A minibinder for a Bacillaceae PRC-barrel domain-containing protein

Target sequence: MRTFTELRGLPVVDLEDGYIAGYVCDACLDKNGRFTGLLLHEKGFFKKGRIVPSESICTIGKDGIMMKGRSTLKSLSEFREAYFLTSRRRIQYKEVFSAEGEKLGLLADVYFSEHLGTIVAYELTDGFFADMMEGKKKLDPPGTLTISKDAIVMDFIH

Starting binder sequence: LEEELEKVRRMLEDLYREVDKVEDEELEEEYIILYNTYTYVVYTPFTDEEKKQFIKEFKENFEKTLKKLLEKSGGSEEVKKLFDYLN

A model of the two together, with the target as the first chain:
């Protein structure tokens, strides 16, 4: 189980020929908090970047992420509706509420399964600088999760 | 050099706040290009000369994005303050 922070900067390698397609920059989630892809930085400065769809990820390894062939890469425009953990339409540090109206904290990070490439837990914090503060907690995936511009709602009933 | 990279990080955070308010697709794409490149520089063992080149090009691209943001924000005073980074 790896956090996105641990994955950031890792090379993404095309299994067909060993070519490095890019480096992990950000994670994309849908409005239900499901992992949909990784934003890559390509070699060179000021590139638009491309997205590895989640279904194209073969392995999340210790030192790299293995993908199907580069023909599966998508453009940023194909992910216009996605939320991003750290860059645009940012969900990091969004307020998280339970379906009962309790503030659970701020979203800090997500945990990935190395075998399935899926989100298996959420890390919450009490404050923006809470990497050194009490109040960090790890939540299992809720029954439903909804992301909006203003907040995240987690419903643990199911 | 590390101080200049930290300044770039601050420039990106301030830019994000203003771009997010406008909700413009073109500005969001430009922001992510800047953000993505900064992340690449942070996580790649570039030489000091390569980092200096990045910082120069970053400032040029940041200014271009700021000009579009100023126009699309209707002359926002908060956006005008971001031009101070270019002095």
């Amino acid at each position: 189980m790896r956090t996105f922070t641990e994955l950031r900067g890792l090379p993404v390698v095309d299994l067909e020929d060993g070519y490095i397609a890019g480096y992990v920059c950000d994670a994309c989630l849908d409005k239900n908090g499901r992992f949909t892809g990784l934003l890559l930085h390509e070699k060179g400065f000021f590139k638009k970047g491309r997205i590895v769809p989640s279904e194209s990820i073969c392995t999340i390894g210790k030192d790299g992420i293995m993908m199907k062939g580069r023909s599966t890469l998508k453009s940023l425009s194909e992910f216009r509706e996605a939320y991003f953990l750290t860059s645009r339409r940012r969900i990091q540090y969004k307020e998280v509420f339970s379906a009962e109206g309790e503030k659970l904290g701020l979203l800090a990070d997500v945990y990935f399964s190395e075998h399935l490439g899926t989100i298996v837990a959420y890390e919450l914090t009490d404050g923006f600088f809470a990497d050194m503060m009490e109040g960090k907690k790890k939540l299992d995936p809720p029954g439903t999760l909804t992301i909006s511009k203003d907040a995240i709602v987690m419903d643990f009933i199911h | 050099l590390e101080e200049e990279l930290e300044k770039v990080r601050r420039m990106l955070e301030d830019l994000y706040r203003e771009v997010d308010k406008v909700e413009d697709e073109e500005l969001e794409e430009e922001y992510i290009i800047l953000y993505n490149t900064y992340t690449y520089v942070v996580y790649t063992p570039f030489t000091d000369e390569e980092k200096k080149q990045f910082i120069k090009e970053f400032k040029e691209n940041f200014e271009k994005t700021l000009k579009k943001l100023l126009e699309k924000s209707g002359g926002s005073e908060e956006v005008k303050k971001l031009f101070d980074y270019l002095n």

All structures, and all calls on whether a swap helped, hurt or left binding alone, were computed rather than measured.

The first step was Thr37Tyr, in the binder's second helix. The threonine rested against Phe45 and Phe46 in a target loop and hydrogen-bonded to the backbone of Phe46. The swap was predicted to weaken binding and was dropped. Tyrosine still touched both rings but lacked the hydrogen bond, and binder residues Tyr40, Val41 and Phe46 lost contact with target Phe45. The larger side chain probably displaced the loop, a cost that a new salt bridge from binder Glu29 to target Lys48 did not offset.

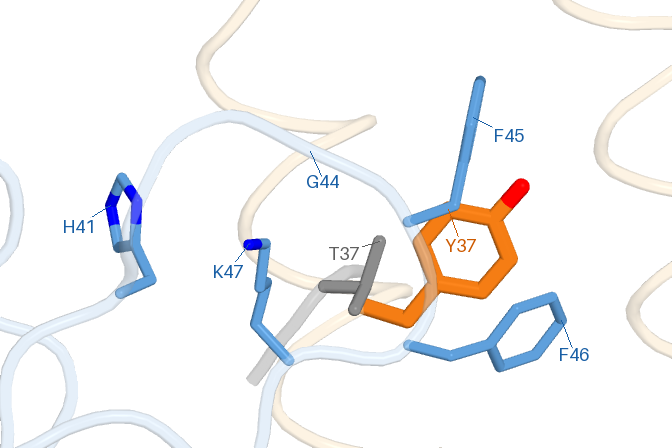
Thr37Tyr beside target Phe45 and Phe46, with the old side chain in gray, the new one in orange and target residues in blue. These views use one predicted model apiece and draw its polar contacts as dashes; the text counts only contacts that most of the models share.

Asn61Arg changed a residue of the third helix that lay against target Phe46. Predicted affinity stayed about level, so the parent sequence stood. Arginine kept the contact, and the bridge from binder Glu29 to target Lys48 appeared here too. Either side chain seemed able to border the ring.

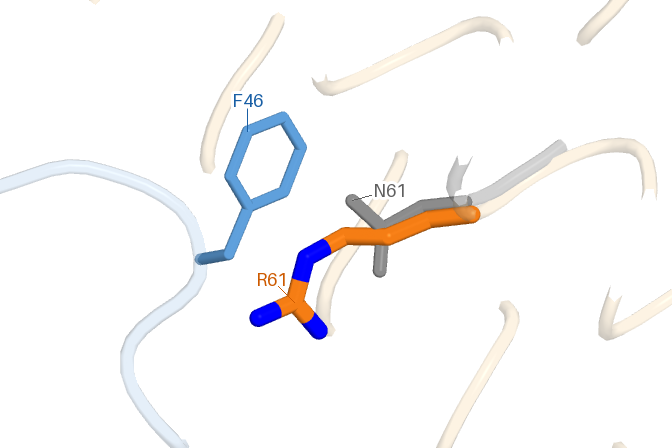
Asn61Arg next to target Phe46.

Tyr43Phe removed the hydroxyl from a second-helix residue that touched target Arg8 and Gly9. The swap was neutral in the prediction and was not kept. Phenylalanine stayed against Arg8 but no longer reached Gly9, suggesting that the hydroxyl and the Gly9 contact contributed little.

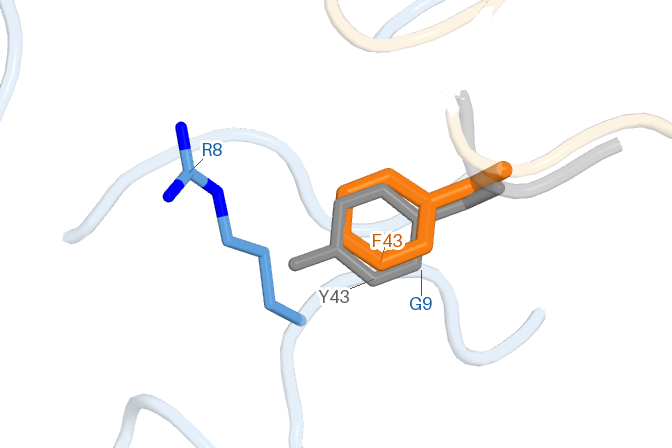
Tyr43Phe with target Arg8 and Gly9.

Next came Glu57Ser, in the third helix, where the glutamate flanked target Phe46. Computed binding hardly moved, and glutamate stayed. Serine still met the ring, while binder Ile32 lost touch with target Phe84. Neither length nor negative charge appeared necessary at position 57.

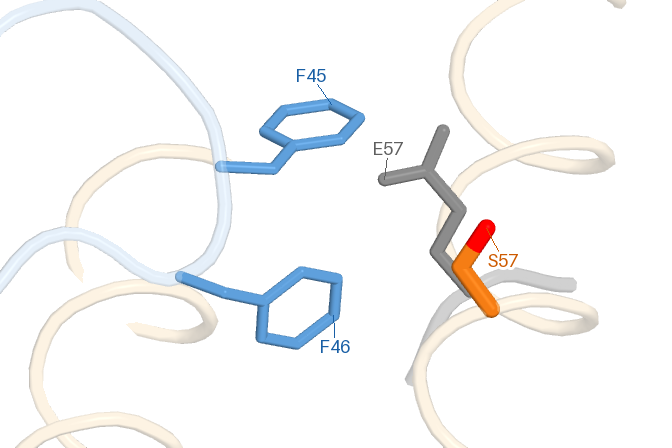
Glu57Ser near target Phe45 and Phe46.

Phe58Tyr added a hydroxyl to the neighboring residue, which also leaned on target Phe46. No real gain or loss was predicted, and the parent sequence was retained. Tyrosine preserved the contact between the rings, which probably explains the tolerance. Elsewhere, binder Ile32 parted from target Phe84 and binder Asn36 lost its hydrogen bond to the backbone of target Leu40, at no evident cost.

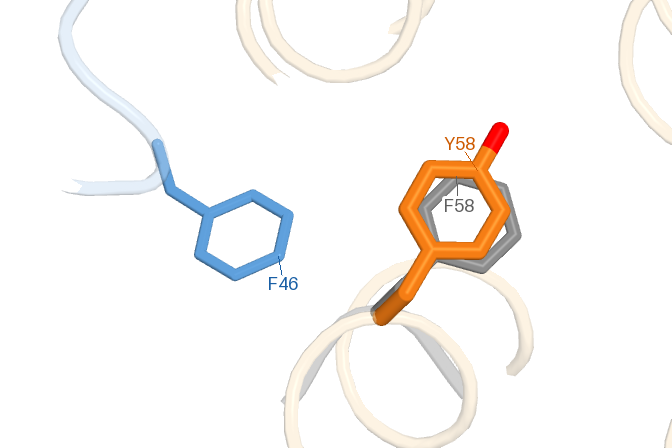
Phe58Tyr against target Phe46.

Ile32Val shortened a second-helix side chain that sat among target Leu39, Leu76, Phe84 and Arg88. This swap was predicted to strengthen binding, and the variant became the parent sequence. Valine held on to Leu39, Leu76 and Arg88 and gave up Phe84. With the same branched, nonpolar character and one carbon fewer, it may have let the helix settle more comfortably on this largely hydrophobic patch, although the contacts alone did not explain the gain.

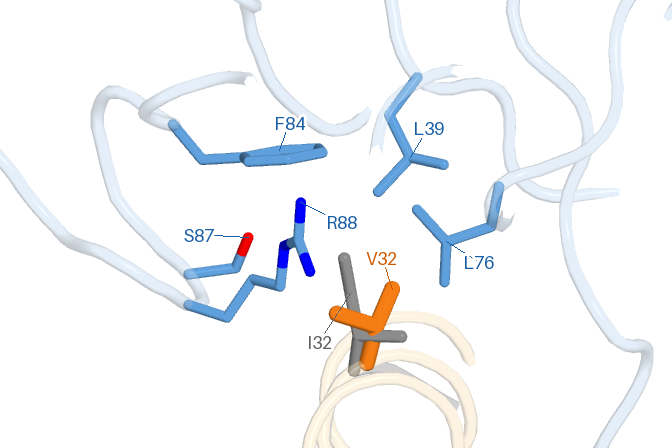
Ile32Val among target Leu39, Leu76, Phe84, Ser87 and Arg88.

The following step was Tyr16Trp, in the first helix. The tyrosine lay along target Arg88 and Arg90 and formed a hydrogen bond with the Arg90 backbone. Predicted affinity fell, and the swap was discarded. Tryptophan touched only Arg88. Binder Glu13 also lost its salt bridge to target Arg90, and binder Asp20 lost its salt bridge and backbone hydrogen bond to target Lys149. The bulkier ring, with no hydroxyl at its tip, apparently could not hold the first helix in position for these polar interactions.

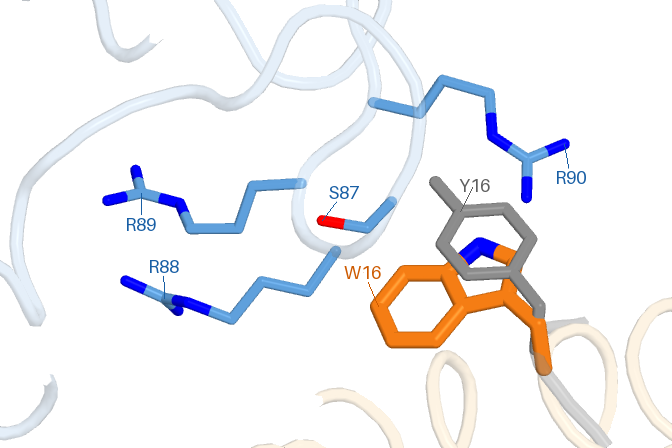
Tyr16Trp beside the target loop from Ser87 to Arg90.

Tyr43Ile returned to position 43, where the tyrosine of the current parent sequence touched target Arg8. The prediction was essentially unchanged, so tyrosine remained. Isoleucine left Arg8 and met target His41 instead. Together with the phenylalanine result, this suggested that the position needed neither a hydroxyl nor an aromatic ring.

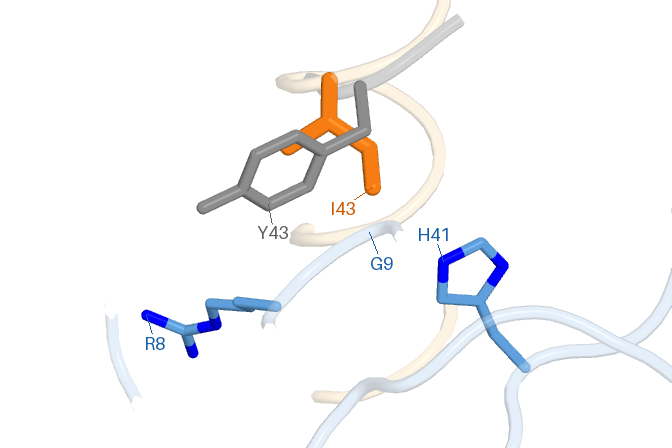
Tyr43Ile with target Arg8, Gly9 and His41.

Phe54Leu replaced a third-helix ring that contacted both target Phe45 and Phe46. The result was a large predicted loss, and the swap went no further. Leucine reached only Phe45. Binder Val41 came away from target Phe45 and binder Phe58 from target Phe46, though binder Tyr43 regained target Gly9. The broad, flat phenylalanine probably organized the whole hydrophobic cluster around the target loop, and leucine, although also nonpolar, could not fill the same space.

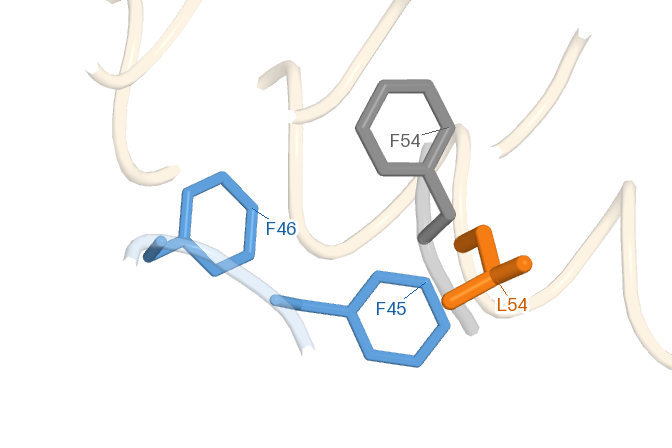
Phe54Leu facing target Phe45 and Phe46.

In the second helix, Asn36Ser altered a residue that sat against target Cys25 and His41 and hydrogen-bonded to the backbone of target Leu40. Predicted affinity rose, and the swap joined Val32 in the parent sequence. Serine only grazed target Cys25, His41 and Lys47 and no longer made the hydrogen bond, while binder Tyr43 picked up target Gly9. Since the gain came with less direct contact, a plausible reading was that asparagine had been crowded against the target's strands and a smaller residue eased the fit.

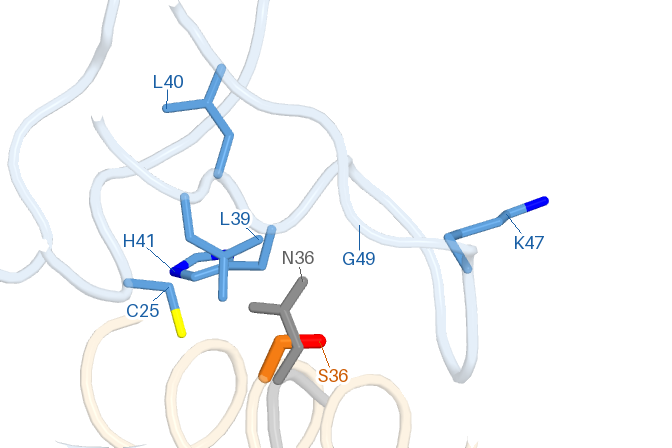
Asn36Ser near target Cys25, Leu40, His41 and Lys47.

Val42Met lengthened a second-helix residue that had no persistent contact with the target. It made no appreciable difference to predicted binding and was left out. Methionine found no lasting partner either, as might be expected for a position away from the binding surface.

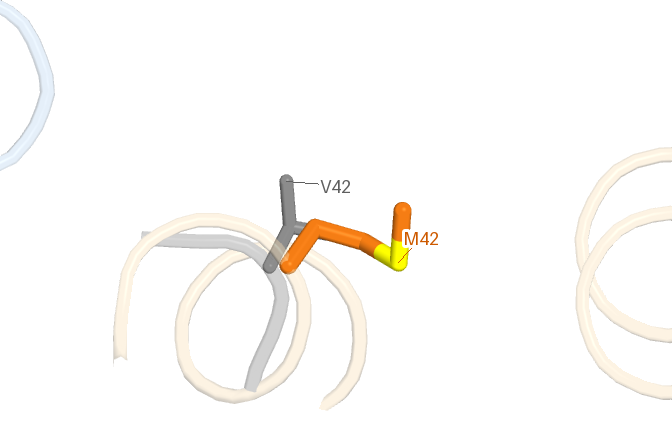
Val42Met, with no target residue close enough to be drawn.

Tyr35Glu put an acid in the middle of the second helix. The tyrosine had hydrogen-bonded to target Arg8 and Thr86 and rested on Cys25, Thr86 and Ser87. Computed affinity came out about even, and the parent sequence kept its tyrosine. Glutamate retained the Thr86 hydrogen bond and added a hydrogen bond to the Ser87 backbone and a salt bridge with target Arg90. However, it gave up Arg8 and Cys25 and sat close to the like charge of target Asp26. Nearby, binder Ser36 drew closer to target Cys25 and His41 and binder Val32 reached target Ser87, while binder Tyr16 and Val32 both lost target Arg88. The gains and losses seem to have cancelled.

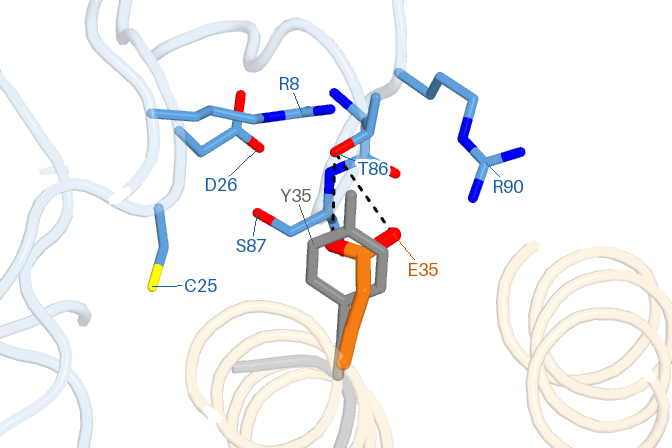
Tyr35Glu among target Arg8, Cys25, Asp26, Thr86, Ser87 and Arg90.

Ser36Pro revisited position 36, where serine was in light contact with target Cys25, His41 and Lys47. The swap was predicted to weaken binding sharply, and serine stayed. Proline pressed more firmly on Cys25 and His41, but binder Glu29 lost target Leu76 and binder Ile33 lost target Lys47. Proline cannot donate the backbone hydrogen bond that a helix needs, so it probably distorted the binder's main contact helix. Its ring may also have brought back the crowding that serine seemed to relieve.

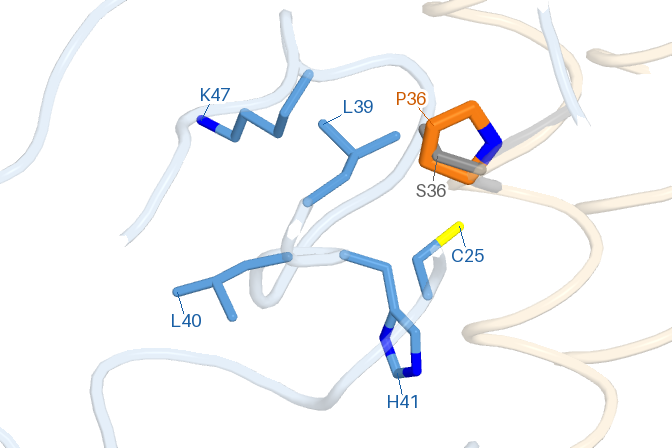
Ser36Pro near target Cys25, His41 and Lys47.

Ile33Met changed a second-helix residue that ran alongside target Phe46, Lys47 and Lys48. Binding was predicted to hold steady, and the swap was not adopted. Methionine kept only Phe46, which suggested that nonpolar contact with that ring mattered more than contact with the flexible lysines.

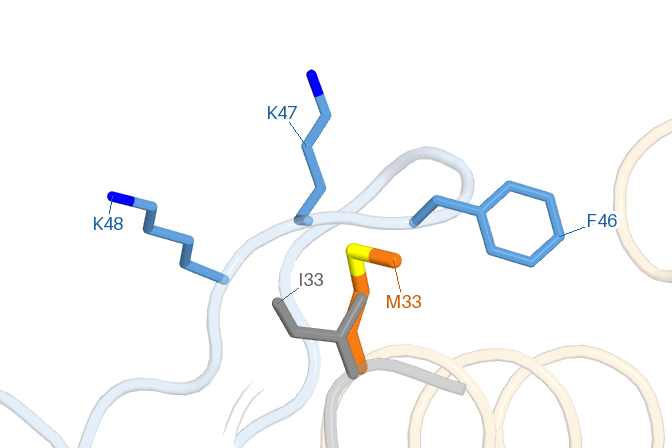
Ile33Met alongside target Phe46, Lys47 and Lys48.

Tyr40Phe took the hydroxyl off a second-helix ring that touched target Tyr23, His41, Lys43, Gly44 and Phe45. Predicted affinity was much as before, leaving the parent sequence in place. Phenylalanine reproduced all of those contacts, so the ring itself probably did the work.

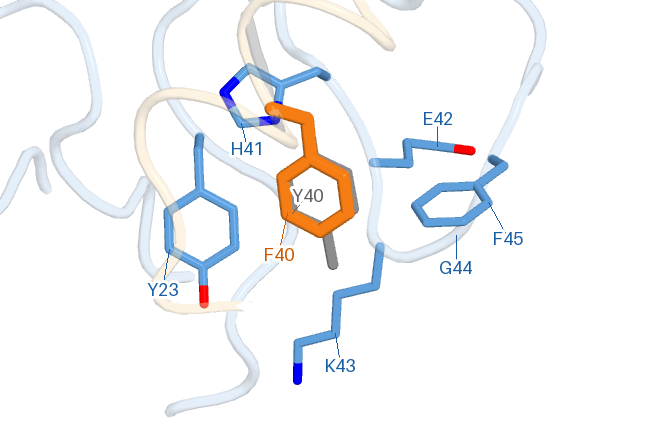
Tyr40Phe among target Tyr23, His41, Lys43, Gly44 and Phe45.

The best design overall carried Ile32Val and Asn36Ser. It showed a large predicted gain over the starting binder, and its interface was modelled with confidence.

Final binder sequence: LEEELEKVRRMLEDLYREVDKVEDEELEEEYVILYSTYTYVVYTPFTDEEKKQFIKEFKENFEKTLKKLLEKSGGSEEVKKLFDYLN

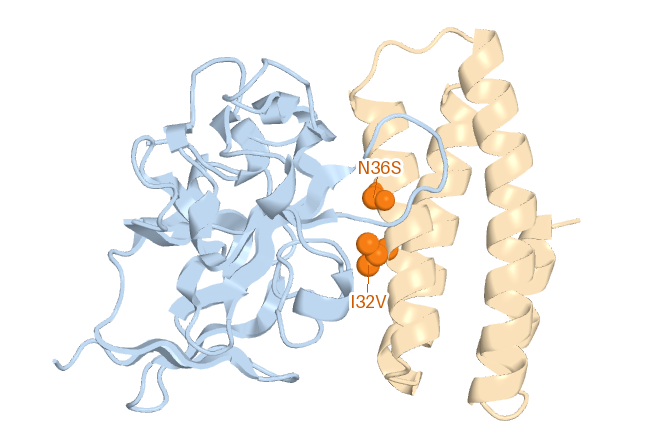
The final complex, with the target in pale blue, the binder in pale orange and the side chains changed by Ile32Val and Asn36Ser as orange spheres.

For this target, the predictions favored a binder that enclosed the loop residues Phe45 and Phe46 in a hydrophobic cluster. On the binder side, that meant phenylalanine at 54, an aromatic ring at 58 and a compact threonine at 37 bonded to the loop's backbone, supported by nonpolar residues at 33, 34, 41 and 46 and either tyrosine or phenylalanine at 40. Where the second helix crossed the target's strands, smaller side chains were preferred: valine at 32, facing target Leu39 and Leu76, and serine at 36, near target Cys25 and His41. On the first helix, the models favored tyrosine at 16, bonded to the backbone of target Arg90. It was accompanied by salt bridges from binder Glu13 to target Arg90 and from binder Asp20 and Glu23 to target Lys149, though those acids were never swapped themselves.

Binder positions 33, 35, 42, 43, 57 and 61 accepted the alternatives tried without a predicted benefit. The changes the predictions argued against were a bulky ring at 37, tryptophan at 16 and, most strongly, the loss of the ring at 54 or a proline within the helix at 36.